Target, a thioredoxin-dependent peroxiredoxin from Hyphomicrobiales: MQKQKKSDQPSEDRPQREAAPLGIQLSAYERESRTRRPDFAAAYDALVARLEALDRGDIGPKLGERMPSFMMPDQKGRLVSLESLLRSGPAVISLNRGHWCPYCKMELRSLAASHDRIKGLGASVVAIMPETAQATADYVRENDLPFPVLSDIDLGYALSLDLIFWVGAEVQRLYQEAGVALDQYQGRDGYFLPMAAKFIVGRDGLVKARQVNIEFRERMEPETIVGVLEQLRAGL

Starting design, a 72-residue minibinder: MIEIEIDSDNPEVRRKAEAFVAASEKTLRRHGLDEDASIRLTVTVDGTIATFRLLVLVLGQLLVFTLYARLR

The target's site includes nonpolar Met71, Leu155, Leu159, Ile164, Trp166 and Phe192, alongside charged Arg50, Asp154 and Asp162. The binder meets it mainly through helix 1 and strand 4.

Each step substitutes binder residues in the reference, the best design so far; the partners they touch belong to the target. All structures and binding changes are computed predictions, unconfirmed by measurement.

## Step 1: Positions 20, 27 and 68

Problem: In helix 1, Phe20 touches Gly156, Leu159 and Ser160, while Thr27 touches Leu159 and Ile164 and hydrogen-bonds to Asp162. In strand 4, Tyr68 grazes Met71. Should phenylalanine 20 to tryptophan, threonine 27 to valine and tyrosine 68 to glutamate together be considered a gain-of-binding variant?

Solution: No, predicted binding falls sharply. No reliable complex emerges, so contacts cannot identify the cause.

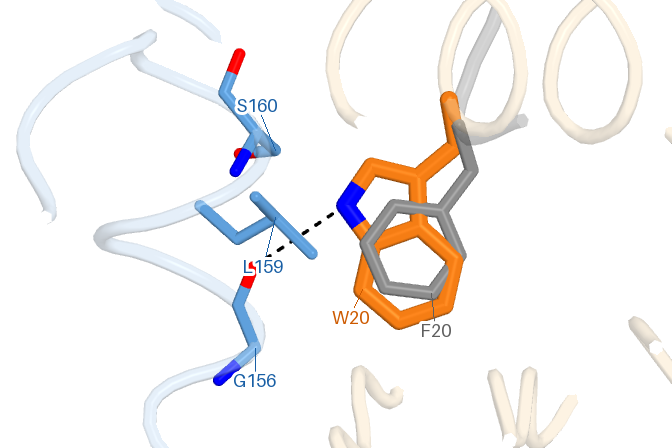
Phenylalanine 20 (gray) to tryptophan (orange), with target Gly156, Leu159 and Ser160 (blue). Here and below, any dashes link polar atoms that lie close in one sampled model; the text goes by what most predictions agree on, which may be fewer bonds.

## Step 2: Position 49

Problem: Ile49, in strand 3, rests against Met71. Does isoleucine 49 to glutamate weaken binding?

Solution: Yes, it is predicted to. Glu49 holds no lasting contact, although binder Tyr68 now leans on Met71. A carboxylate probably suits the nonpolar methionine poorly.

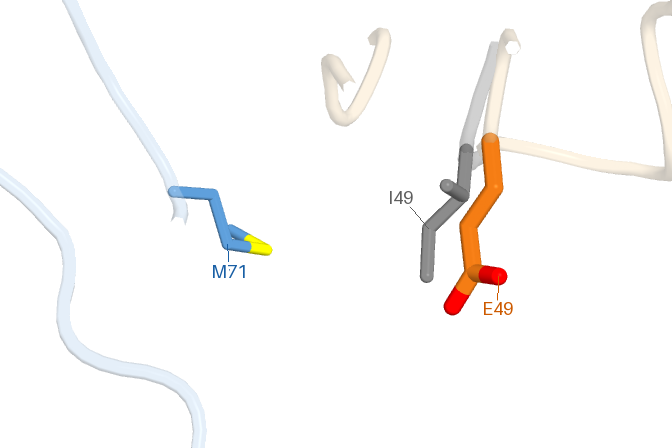
Isoleucine 49 to glutamate, with target Met71.

## Step 3: Position 63

Problem: Leu63, in strand 4, lies against Phe192. Is leucine 63 to phenylalanine neutral for binding?

Solution: No, it is predicted to be beneficial, and enters the reference. Phe63 reaches Gly190 as well as Phe192, and binder His31 gains a hydrogen bond to Trp166's backbone. The broader ring may cover this patch better, outweighing hydrogen bonds lost by binder Thr27 and Val64.

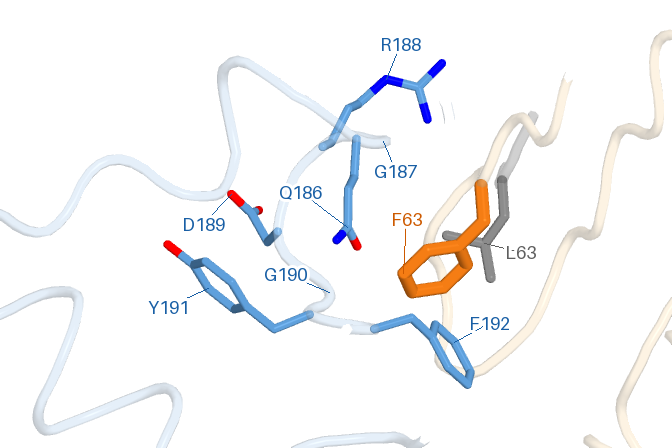
Leucine 63 to phenylalanine, with target Gly190 and Phe192.

## Step 4: Position 62

Problem: Leu62, in strand 4, only brushes Arg188. Should leucine 62 to arginine be considered a gain-of-binding variant?

Solution: No, modelled binding is about the same, and the reference stands. Arg62 forms a salt bridge with Asp189, but binder Gln61 loses contact with Asp189 and Gly190, perhaps cancelling the benefit.

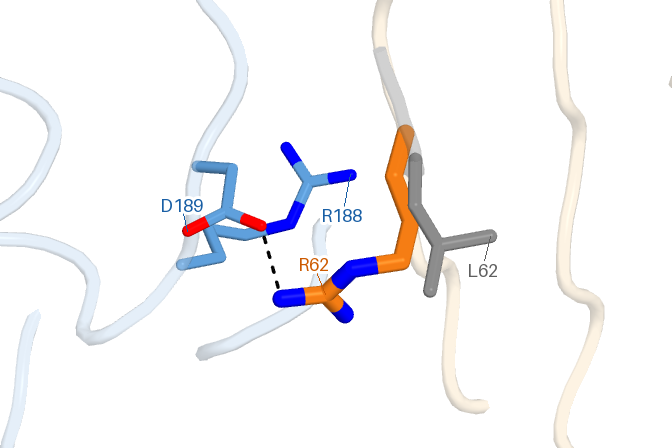
Leucine 62 to arginine, with target Arg188 and Asp189.

## Step 5: Positions 30, 64 and 65

Problem: In helix 1, Arg30 touches target Leu54 and pairs with Asp162. In strand 4, Val64 grazes Asp154, and Phe65 contacts Leu155, Leu159 and Phe192. Does combining arginine 30 to histidine, valine 64 to asparagine and phenylalanine 65 to tyrosine weaken binding?

Solution: Yes, greatly, in the prediction. The binder's placement becomes uncertain. A lost salt bridge or a hydroxyl among nonpolar residues could contribute, but neither is isolated.

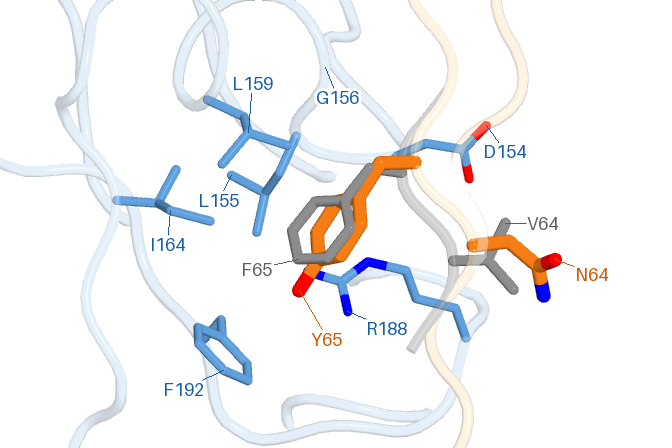
Phenylalanine 65 to tyrosine and valine 64 to asparagine, with target Asp154, Leu155 and Leu159.

## Step 6: Position 20

Problem: Phe20 lies across Gly156, Leu159 and Ser160 on a target helix. Is phenylalanine 20 to asparagine a neutral change?

Solution: No, it is predicted to be highly detrimental. Asn20 keeps no stable contact. Glycine leaves room for a broad ring, which a small polar amide probably cannot replace.

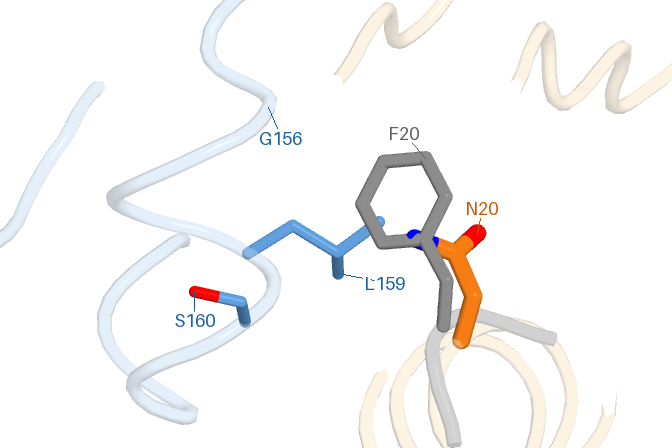
Phenylalanine 20 to asparagine, with target Gly156, Leu159 and Ser160.

## Step 7: Position 27

Problem: Thr27, in helix 1, now touches just Ile164. Should threonine 27 to valine be considered a gain-of-binding variant?

Solution: Yes, it gains predicted binding and is carried forward. Val27 touches Leu159 and Ile164, and binder His31 adds a hydrogen bond to Arg50. The hydroxyl no longer bonds to Asp162 in the preceding design, so a methyl likely suits these nonpolar neighbours better. Step 1's loss thus concealed a substitution that can help.

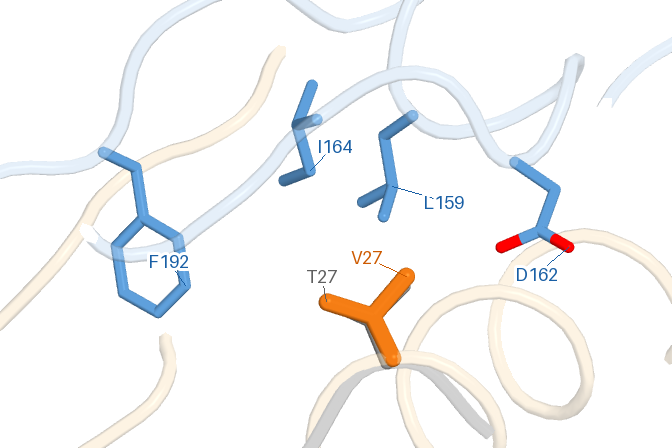
Threonine 27 to valine, with target Leu159, Asp162 and Ile164.

## Step 8: Positions 24, 61 and 64

Problem: Ser24, in helix 1, meets Leu159; in strand 4, Gln61 skims Asp189 and Val64 skims Asp154. Does combining serine 24 to lysine, glutamine 61 to leucine and valine 64 to threonine weaken binding?

Solution: Yes, computed binding drops steeply. No dependable arrangement is found. A charge beside Leu159 is one possible cause among the three substitutions.

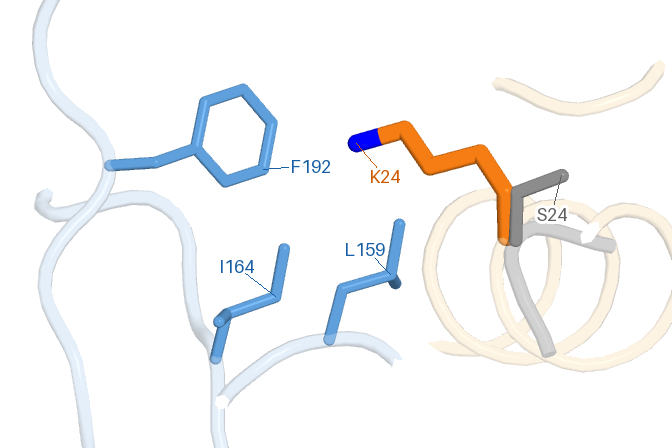
Serine 24 to lysine, with target Leu159, Ile164 and Phe192.

## Step 9: Position 30

Problem: Arg30 rests on target Leu54 and forms a salt bridge with Asp162. Is arginine 30 to tyrosine neutral for binding?

Solution: No, it is detrimental in the model. Tyr30 touches target Leu54 and Arg56, but this packing apparently cannot repay the lost charge pair.

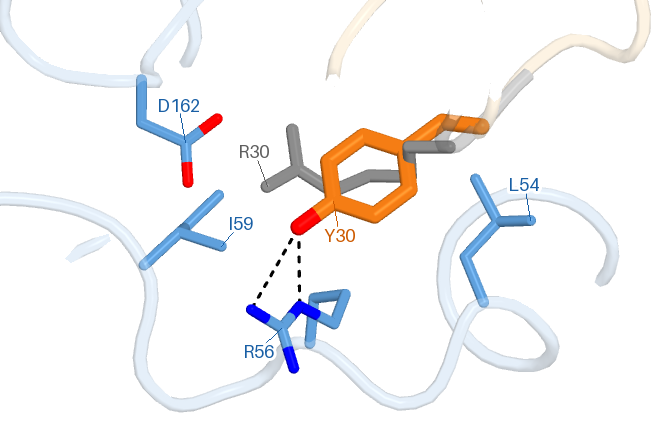
Arginine 30 to tyrosine, with target Leu54, Arg56 and Asp162.

## Step 10: Position 54

Problem: The binder's own Leu54, in strand 3, scarcely reaches Leu159. Should leucine 54 to tyrosine be considered a gain-of-binding variant?

Solution: No, the predicted loss is large. Tyr54 has no persistent target contact. So small a contact change explains little; the bulkier ring may disturb the binder's core.

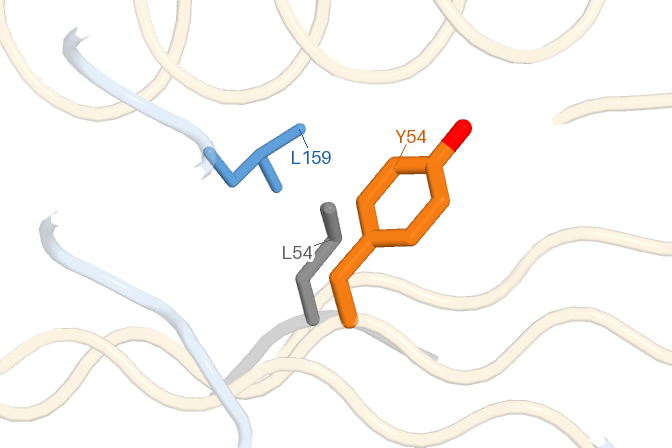
Leucine 54 to tyrosine, with target Leu159.

## Step 11: Positions 62, 63 and 65

Problem: Along strand 4, Leu62 has no regular partner, Phe63 touches Phe192, and Phe65 touches Leu155, Leu159 and Phe192. Does combining leucine 62 to phenylalanine, phenylalanine 63 to tyrosine and phenylalanine 65 to leucine weaken binding?

Solution: Yes, severely, by prediction. Phe62 stays unengaged and Tyr63 keeps Phe192, but Leu65 loses it. Binder Thr66 and Leu67 lose contact with Gly156. The smaller residue at 65 may unseat the strand, though it is not tested alone.

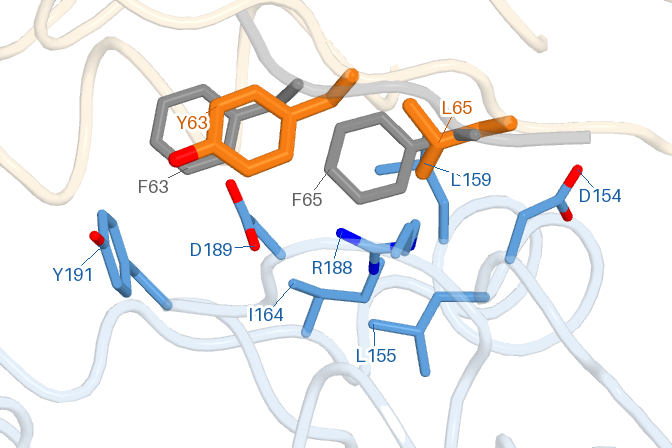
Phenylalanine 65 to leucine and phenylalanine 63 to tyrosine, with target Leu155, Leu159 and Tyr191.

## Step 12: Positions 24, 62 and 63

Problem: Ser24 touches Leu159, Leu62 lacks a steady partner, and Phe63 touches Phe192. Are serine 24 to isoleucine, leucine 62 to serine and phenylalanine 63 to tyrosine together neutral?

Solution: No, they benefit predicted binding, and all three enter the reference. Their partners are unchanged, but binder Thr66 gains a backbone hydrogen bond with Asp154, and binder Ala23 gains Leu159 as Val27 loses it. Isoleucine plausibly suits Leu159 better than serine, although the credit cannot be divided.

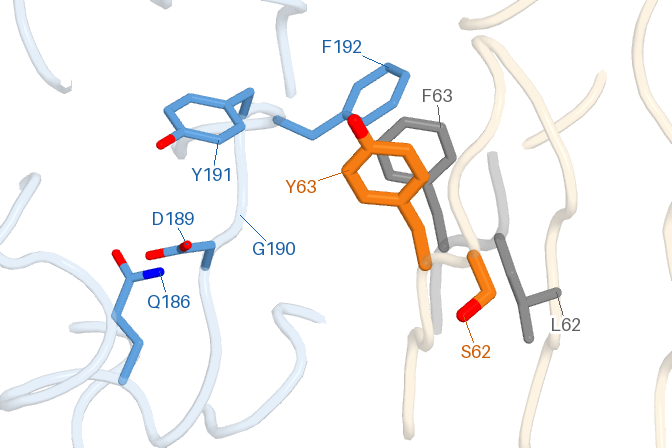
Phenylalanine 63 to tyrosine and leucine 62 to serine, with target Asp189, Gly190 and Phe192.

## Step 13: Positions 33, 49 and 65

Problem: Loop residue Leu33 touches Trp166 and Phe192, Ile49 touches Met71, and Phe65 sits among Leu155, Leu159, Ile164 and Phe192. Should leucine 33 to aspartate, isoleucine 49 to glutamine and phenylalanine 65 to leucine together be considered a gain-of-binding variant?

Solution: No, expected binding is far weaker. The complex cannot be modelled with confidence, possibly because three nonpolar contacts suffer at once.

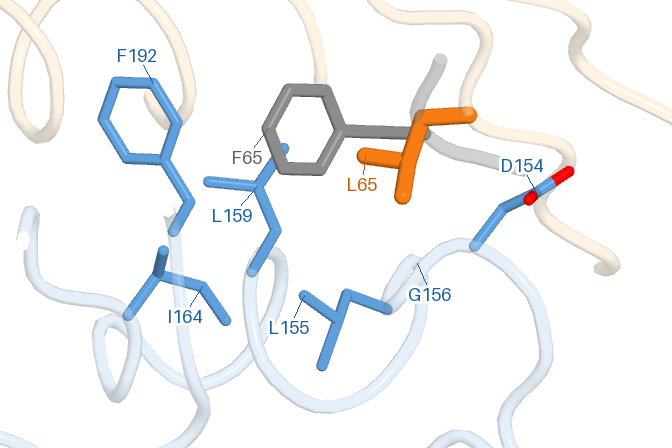
Phenylalanine 65 to leucine, laid onto the reference's pose, with target Leu155, Leu159, Ile164 and Phe192.

## Step 14: Position 33

Problem: Leu33 nestles against Trp166 and Phe192. Does leucine 33 to arginine weaken binding?

Solution: Yes, in the model it does. Arg33 finds no lasting partner, and binder His31 loses its Phe165 contact and its hydrogen bond to Trp166. These aromatic rings seem to prefer a compact nonpolar neighbour.

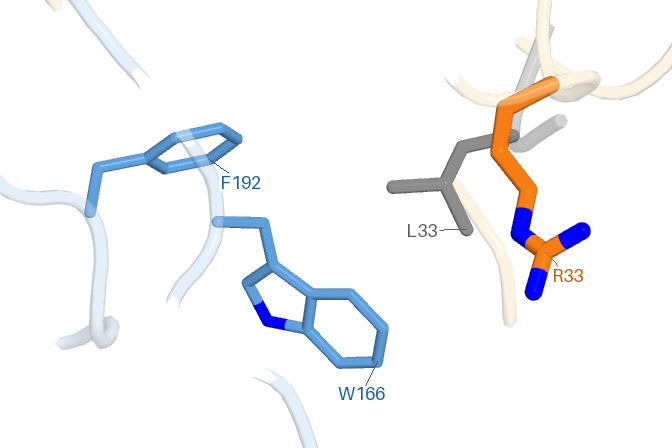
Leucine 33 to arginine, with target Trp166 and Phe192.

## Step 15: Position 59

Problem: Leu59, in a binder loop, also touches Trp166. Is leucine 59 to isoleucine a neutral change?

Solution: Yes, it is predicted to be about neutral, and is not kept. Binder Ile59 retains the contact, suggesting that either branched shape fits.

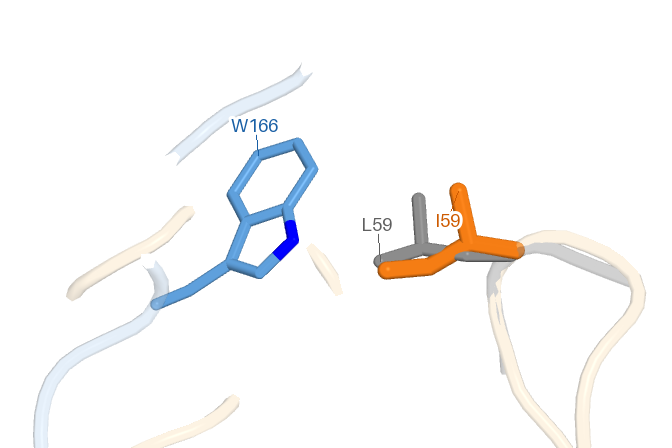
Leucine 59 to isoleucine, with target Trp166.

## Step 16: Position 23

Problem: Ala23, in helix 1, contacts Leu159. Should alanine 23 to methionine be considered a gain-of-binding variant?

Solution: No, computed binding hardly changes, so alanine stays. Met23 additionally reaches Asp162, but binder Lys26 stops packing there and Thr66 loses its backbone bond with Asp154, perhaps an even trade.

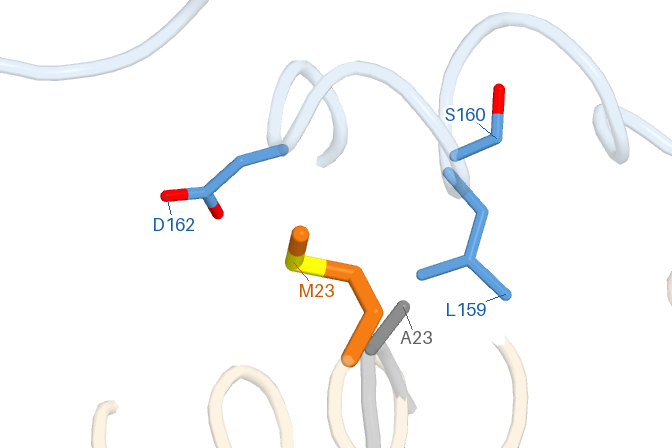
Alanine 23 to methionine, with target Leu159, Ser160 and Asp162.

## Step 17: Positions 24, 30 and 31

Problem: In helix 1, Ile24 touches Leu159, and Arg30 meets target Leu54 and Asp162. His31 lies against Phe165 and Trp166, hydrogen-bonding to Arg50 and Trp166's backbone. Does combining isoleucine 24 to glutamine, arginine 30 to glutamine and histidine 31 to arginine weaken binding?

Solution: Yes, a large loss is predicted. The new residues still touch target Leu159, Leu54 and Trp166, respectively, but position 30's salt bridge and position 31's hydrogen bonds disappear. These losses probably act together.

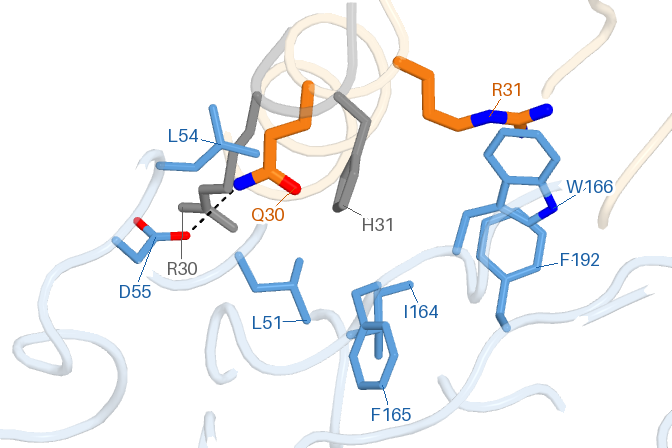
Arginine 30 to glutamine and histidine 31 to arginine, with target Leu54, Phe165 and Trp166.

## Step 18: Positions 23, 31 and 63

Problem: Ala23 touches Leu159, His31 bonds to Arg50 and Trp166, and Tyr63 touches Phe192. Are alanine 23 to serine, histidine 31 to lysine and tyrosine 63 to methionine together neutral?

Solution: No, they are predicted to be very detrimental. Ser23 keeps Leu159, and Met63 touches Trp166 and Phe192. Lys31 loses both hydrogen bonds and brings a positive charge near Arg50, a likely but unisolated cause.

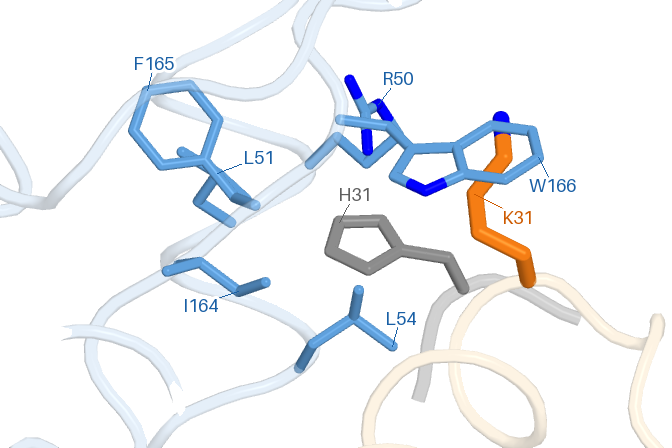
Histidine 31 to lysine, with target Arg50, Phe165 and Trp166.

## The resulting design

The best design comes from step 12 and is predicted to bind far better than the start, with a confidently modelled interface. It carries Ile24, Val27, Ser62 and Tyr63.

Final sequence: MIEIEIDSDNPEVRRKAEAFVAAIEKVLRRHGLDEDASIRLTVTVDGTIATFRLLVLVLGQSYVFTLYARLR

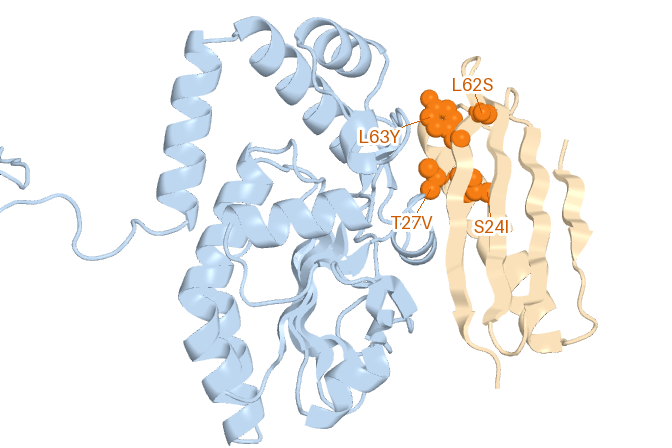
The final complex, with the target pale blue, the binder pale orange and side chains that differ from the start as orange spheres.

The predictions favor nonpolar cover for this site. On the binder, that means phenylalanine at 20 over target Gly156, phenylalanine at 65 among target Leu155, Leu159, Ile164 and Phe192, and an aromatic ring at 63. Branched nonpolar side chains suit binder positions 27, 33, 49, 59 and probably 24.

Around these, they favor binder Arg30 paired with target Asp162, binder His31 bonded to target Arg50 and Trp166, and binder Thr66's backbone bonded to target Asp154 and Gly156. The evidence for 24, 31 and 65 comes only from combined substitutions, and Thr66 is never varied. Binder positions 23 and 62 appear more forgiving. The predictions argue against charge at 33 or 49, a small polar residue at 20, tyrosine at 30 or 54 and, less certainly, long positive side chains at 31 or a smaller residue at 65.